The target was a TfoX family protein from Hyphomicrobiales, with this sequence: MFGGAGVYCDGLMFGLVAGEVLYFRVDAGNGAAFAAEGLEPFTYQARGRDVVLPYRRVPERLFDDPDEMTAWAREALAAARRAAARRRPRHGRSRP

The starting design was an 89-residue minibinder: MKVRIMVTERDPKELLEAFEEYYPDLKGRARAFRGPDPETGEEVTYLELEKIPGYKPRAFGIKSKEDLLFFLMSVAIAVQAEEEKEEAQ

Here is the predicted structure of the unmutated complex.
Amino acid sequence: MFGGAGVYCDGLMFGLVAGEVLYFRVDAGNGAAFAAEGLEPFTYQARGRDVVLPYRRVPERLFDDPDEMTAWAREALAAARRAAARRRPRHGRSRP
Amino acid sequence: MKVRIMVTERDPKELLEAFEEYYPDLKGRARAFRGPDPETGEEVTYLELEKIPGYKPRAFGIKSKEDLLFFLMSVAIAVQAEEEKEEAQ
């Protein structure tokens, strides 16, 4: 591990920092904004393989605009929640 | 409702002090502690902040990886506050 760091909301990681680069969680719901700016996915090597995570680098301008950063973070958290909702086969009990 | 950052090689007391230097107005609102990384089992340091209603994130002088992480905690709190308002109607 390269000294990476994760940012979690209610146990769901929506952002990660590696090598001083910030990446946000993406899926089909927010990926077009990242693609429109040519932002690359996060990739790391594990056990001799490339692992591509569903995170993409954020635009540099967000660091100067807290409101825009928050809007992008909101979409990243929404993507993380969608992914978590798709992985709940044993979780679905006790729902009032 | 909690926001956390997880950092692999940081003393929790020093991390909390760094956070309070970056956001002096949040002194006393965060906690830092050691615990396992849920994916690897390694002991890591967490910095945790509970929601703050109406808190607005402040982007200011991001000079390090830790400054970035602290800023993102404040961003996550702002997102949670927006979502709770929507859920409450």

The site had two parts. The binder's first strand paired with the target's backbone from G6 to D10. Its second helix lay across the target's hydrophobic V7, F14, V17, L22, F24 and M69, and ran on toward the target's R74 and R81. Every verdict on binding came from a calculation on a predicted structure, and neither was measured. Each design made a few swaps in the incumbent, the best binder up to that point.

The first design combined K2L and E83Q. The binder's K2 had hydrogen-bonded through its backbone to target D10, while its E83 had formed a salt bridge with target R81. Predicted binding hardly moved, and the start remained the incumbent. Leucine kept the backbone bonds and glutamine hydrogen-bonded to the same arginine, so probably little had been given up.

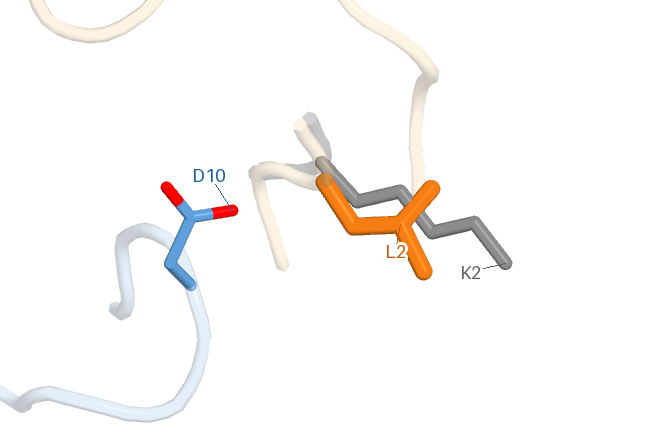
K2L is shown beside target D10, with the old side chain gray, the new one orange and the target blue. Here and below, any dashes link polar atoms that lie close in one sampled model; the text counts only contacts that most of the models share.

Next came K2Y and M6N, both in the first strand, where the methionine had paired with target G6 and rested against target Y8. The calculation showed no real preference. Tyrosine added packing on target D10, and asparagine traded the aromatic contact for another hydrogen bond to target G6. The surviving backbone pairing may have mattered more than either side chain.

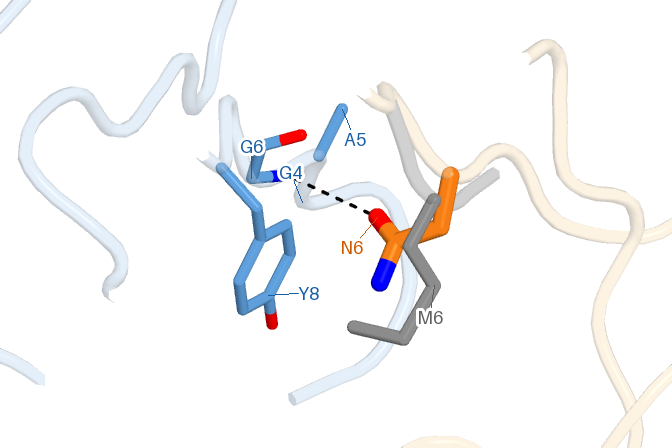
M6N is shown with target G4, A5, G6 and Y8.

M1Q, L16K and P36R arrived together. The binder's M1 had leaned on target D10, while the other two, in the first helix and second strand, had no lasting target contact. This design was predicted to improve binding and became the incumbent. Glutamine packed where methionine had, and neither new positive residue engaged the target, so the contacts left the gain unexplained.

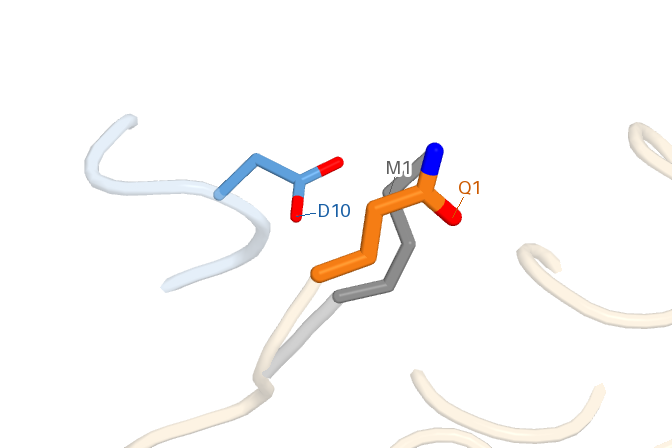
M1Q in the binder is shown beside target D10.

Q1M then reversed one of those swaps, next to target D10, and E82D shortened a helix glutamate that had bridged to target R74. The pair was strongly disfavored by the calculation. Methionine only grazed its partner, and although aspartate kept the bridge, the binder's E86 lost its own to that arginine. Either the reversal or a shifted arrangement of charges could have been responsible.

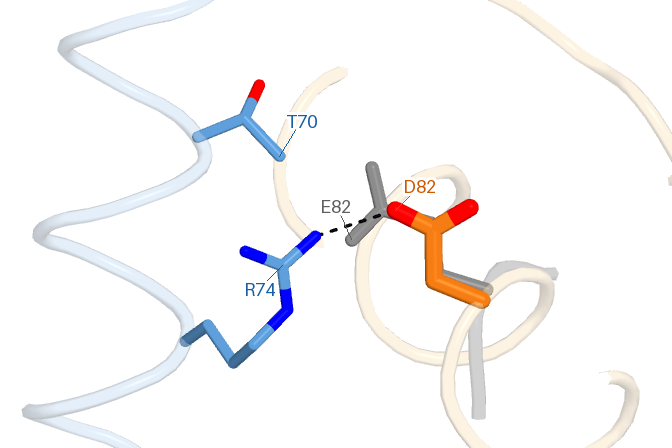
E82D is shown with target T70 and R74.

K51R changed a loop residue with no steady partner, and F71Y added a hydroxyl to a helix ring lying against target P66 and M69. The design came out ahead in the prediction, and both swaps were carried forward. Tyrosine kept only the methionine contact, and arginine made none. The binder's V79 gained target T70 while its L68 lost target L22, a mixed picture that singled out neither swap.

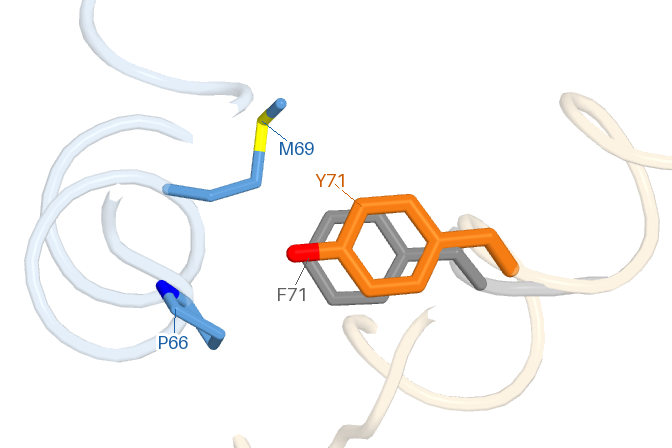
F71Y is shown against target P66 and M69.

I62V and Q80S both shortened side chains. The loop isoleucine had brushed target F63, and the helix glutamine had packed against target C9 and hydrogen-bonded to target D10. Together they were predicted to weaken binding greatly. Valine lost steady contact, and serine scarcely reached the cysteine and made no bond to the aspartate. Glutamine's reach plausibly mattered, though it was never changed alone.

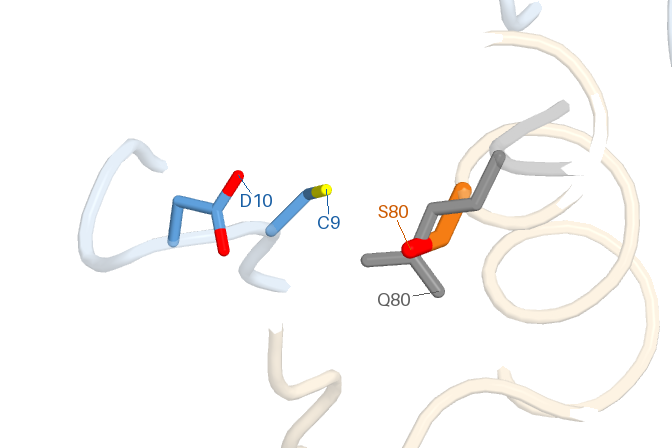
Q80S is shown with target C9 and D10.

F33W, in the second strand, and A81N, in the second helix, replaced residues that had no stable contact with the target. The calculation favored this design, making it the new incumbent. Neither new residue engaged the target either. Elsewhere, the binder's P57 settled on target P66, its K2 regained a bond to target D10, and its E83 drew near that same negative charge. Any benefit was presumably indirect.

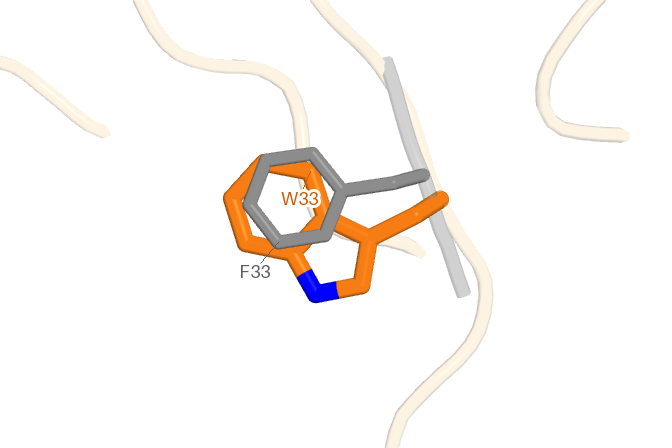
F33W is shown with no target residue close enough to draw.

K2E and L72E introduced two acids, one on the strand paired with target D10 and one where leucine had nestled among target V7, L22 and F24. The prediction came out about level, and the incumbent stayed. The binder's E2 kept the strand pairing but lost a further bond, while its E72 kept leucine's neighbors and added target M69. Burying a charge is usually costly, and the contacts did not explain this tolerance.

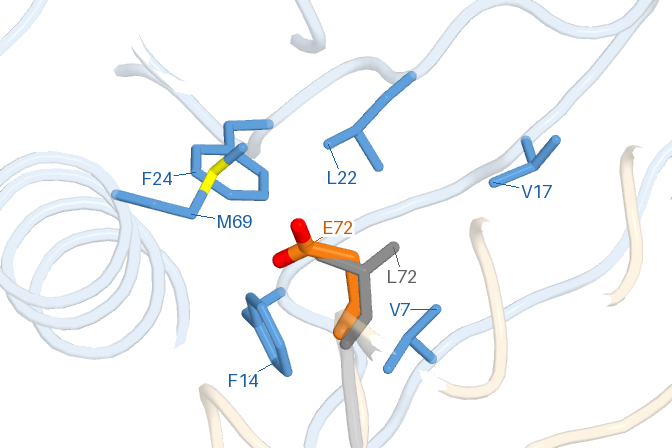
L72E is shown among target V7, F14, V17, L22, F24 and M69.

Q1S and Y71H altered a terminus that had skimmed target D10 and a ring that had rested on target M69. Binding was predicted to stay much the same. Serine remained marginal, histidine lay against target P66, and the binder's L72 picked up the methionine. This position seemed able to accommodate more than one kind of ring.

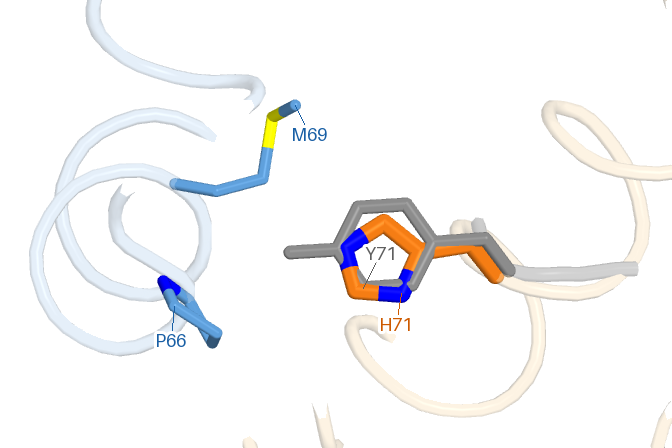
Y71H is shown beside target P66 and M69.

M6N returned, now with L68V. The strand methionine had touched target M1 and Y8, and the helix leucine target V17 and F63. The calculation could scarcely separate this design from the incumbent. Asparagine again exchanged packing for an extra hydrogen bond to target G6, while valine sat against target L22 and F63. New contacts apparently made up for lost ones.

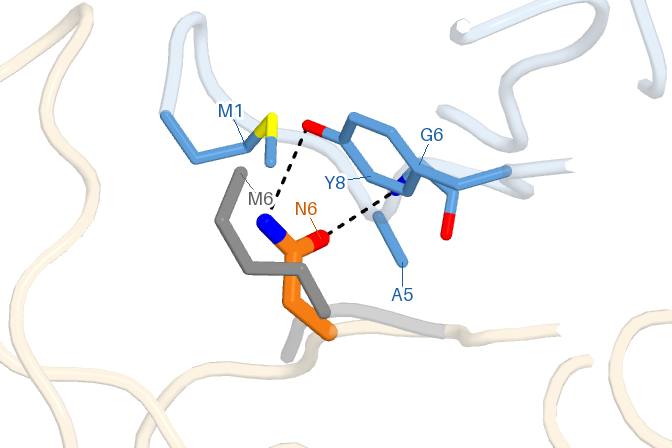
M6N is shown with target M1, A5, G6 and Y8.

V75A and E83A trimmed the second helix, where valine had pressed on target M69 and T70, and glutamate had bridged to target R81 while lying near target D10. The swaps were predicted to impair binding. The binder's A75 made only glancing contacts, its A83 made none that lasted, and its E86 let go of target R74. Poorer packing and lost charge pairing probably shared the cost.

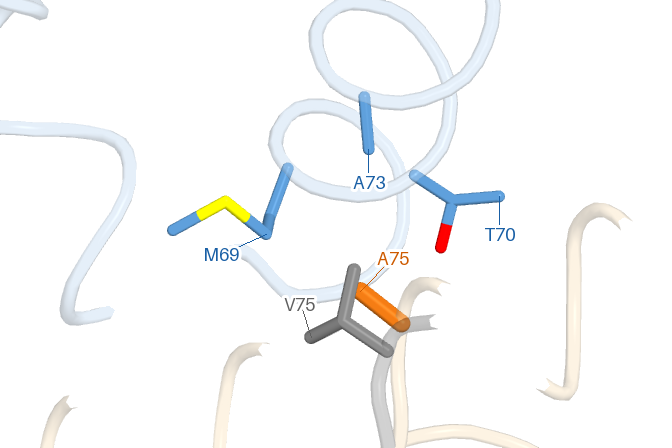
V75A is shown facing target M69, T70 and A73.

T40D changed a loop residue that had brushed target M1, and E83Q neutralized the partner of target R81. The result was a near tie in the prediction. Aspartate stayed peripheral, and glutamine again hydrogen-bonded to the arginine, suggesting that a long neutral polar residue sufficed. The bridge from the binder's E86 to target R74 also disappeared, so that loss was not necessarily costly.

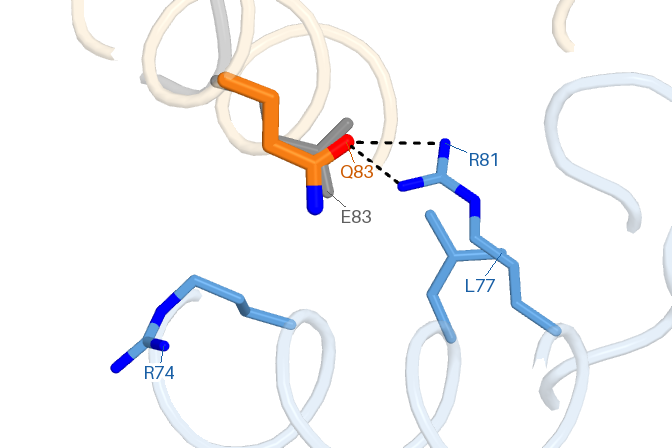
E83Q is shown with target R74, L77 and R81.

Another design joined V3H, V75A and E83D. The strand valine had lightly touched target Y8, the helix valine had covered target M69 and T70, and the glutamate had paired with target R81. It came out far behind in the prediction. Histidine and alanine only skimmed the target, aspartate kept the salt bridge, and the binder's Q80 stopped packing on target C9. This second setback with V75A suggested that valine's bulk was useful, although other swaps accompanied it both times.

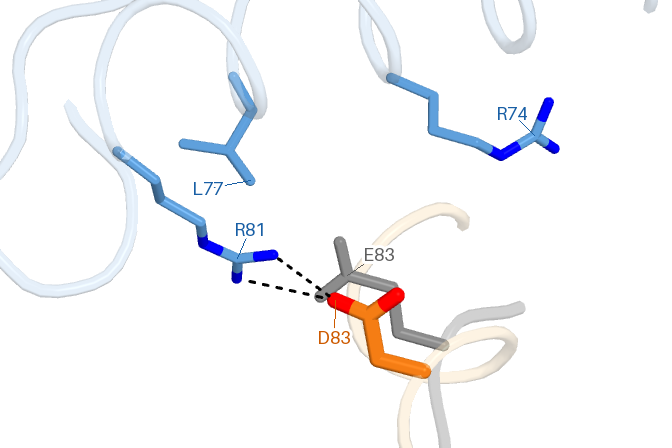
E83D is shown with target R74, L77 and R81.

R4F and E82N replaced a strand arginine, paired by its backbone with target Y8, and a glutamate bridged to target R74. The calculation disfavored the combination. Phenylalanine kept the pairing and added packing against the tyrosine, but asparagine lost the bridge and merely grazed target T70. The missing charge was the likelier cause, though losing the arginine may also have mattered.

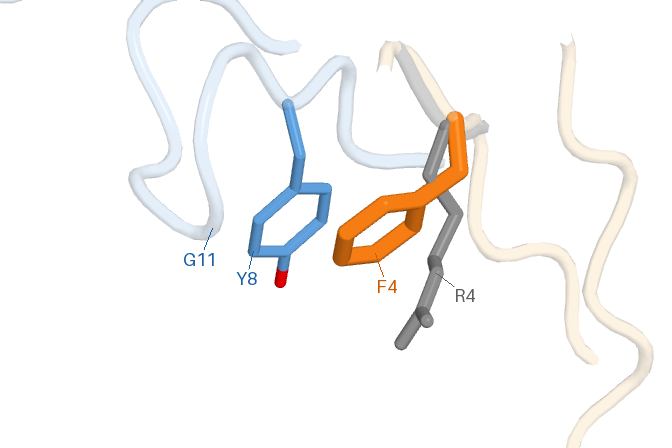
R4F is shown beside target Y8 and G11.

Then came Q1M, D37P and P57I. The glutamine had brushed target D10, the second-strand aspartate had hydrogen-bonded to the backbone of target M1, and the loop proline had rested on target P66. Binding was predicted to weaken sharply. Methionine and isoleucine packed against their predecessors' partners, but the binder's P37 lost the hydrogen bond and its E82 lost target R74. Proline suits strands poorly and may have contributed, but all three swaps remained suspects.

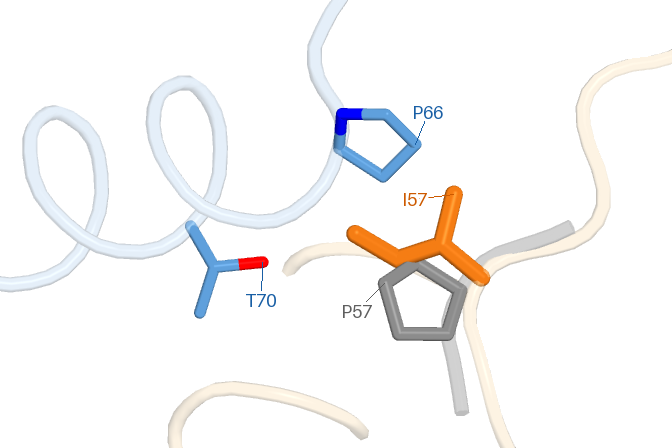
P57I is shown with target P66 and T70.

P57I was also paired with R4M, changing the residues that had met target P66 and Y8, respectively. This design came out behind in the prediction. Isoleucine held the proline contact, and methionine kept the backbone pairing while adding packing, so the contacts offered no explanation. The loop may have needed proline's rigidity, or the strand its arginine.

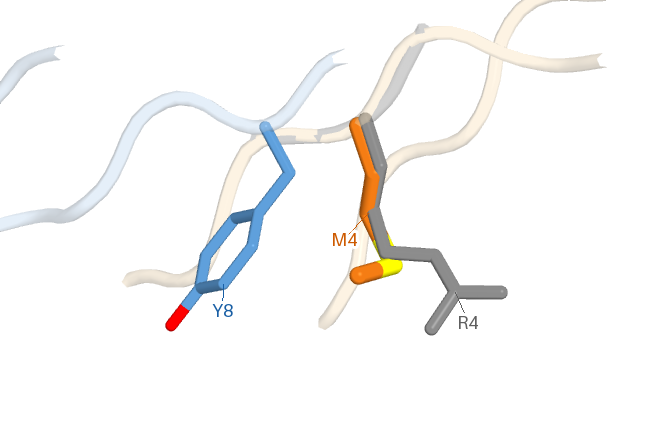
R4M is shown against target Y8.

P57Q, A76L and E86L touched three parts of the interface. Proline had lain on target P66, alanine had fitted against target C9 and F14, and glutamate had bridged to target R74. The trio was predicted to impair binding severely. Glutamine added hydrogen bonds to target P66 and T70, and the binder's L76 kept alanine's partners, but its L86 could form no bridge. The binder's V75 also lost target T70, and its Q80 the bond to target D10, perhaps because the bulkier L76 displaced the helix.

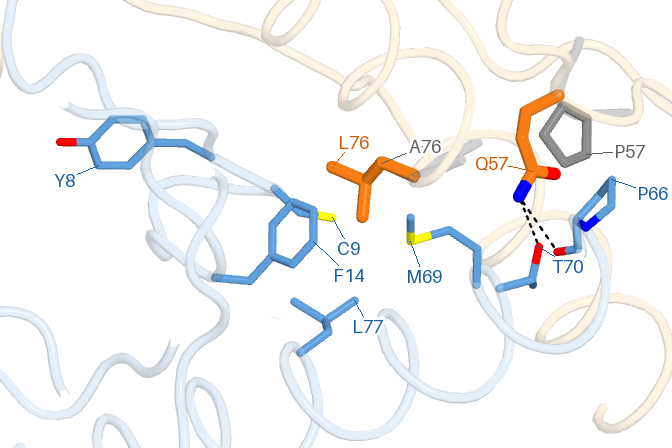
A76L and P57Q are shown with target residues including C9, F14, P66 and T70.

T40R and E42W enlarged a loop residue and a third-strand residue, both of which had only grazed target M1. Predicted binding was essentially unchanged, and the incumbent held. Both new side chains packed against that methionine while the binder's M6 lost it, so they seemed to have taken over an existing contact.

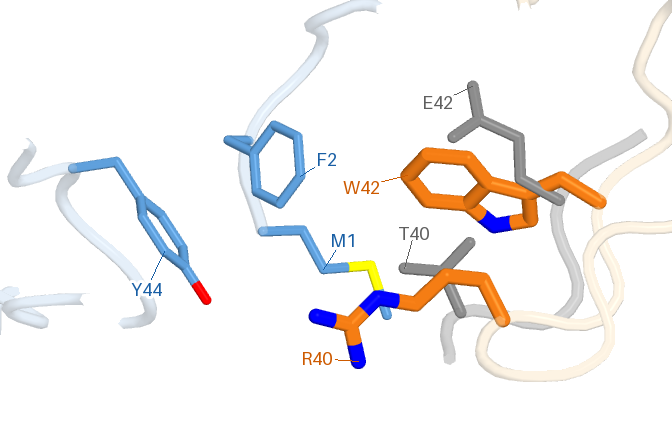
T40R and E42W are shown with target M1, F2 and Y44.

The best design overall carried M1Q, L16K, F33W, P36R, K51R, F71Y and A81N, and came out far ahead of the start in the prediction, with a confidently modelled interface. Its sequence was: QKVRIMVTERDPKELKEAFEEYYPDLKGRARAWRGRDPETGEEVTYLELERIPGYKPRAFGIKSKEDLLFYLMSVAIAVQNEEEKEEAQ

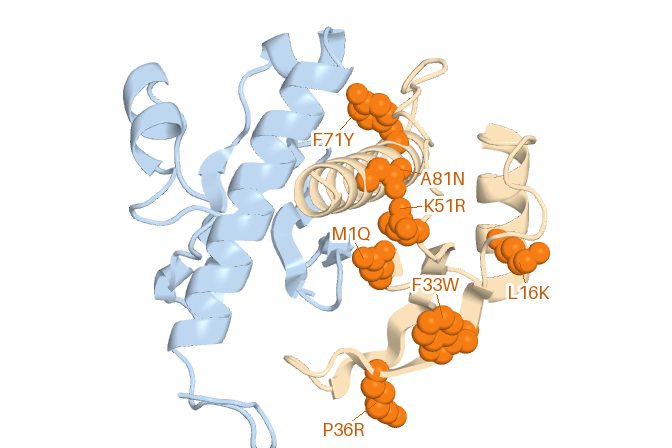
The final complex is shown with the target pale blue, the binder pale orange and the side chains that differ from the start as orange spheres.

What the predictions favored was a paired strand beside a closely fitted helix. Binder positions 2, 4 and 6 supplied backbone bonds to target D10, Y8 and G6. Positions 2 and 6 accepted other side chains, whereas both designs replacing R4 fell behind. On the helix, the binder's L68, L69, L72, V75 and V79 covered the largely hydrophobic face, with a ring at 71, a small residue at 76 and a long polar one at 80. Further along, the calculation preferred glutamate at 82 opposite target R74, and accepted glutamate or glutamine at 83 opposite target R81.

The disfavored designs were those that shortened binder positions 75, 80, 82 or 83, put leucine at 76 and 86, replaced P57, put proline at 37 or restored methionine at 1. None of these swaps was tested alone, so each was a warning rather than a rule. Five of the seven retained swaps made no steady target contact, which suggested that the predictions rewarded preserving the strand pairing and the helix's fit while varying the scaffold around them.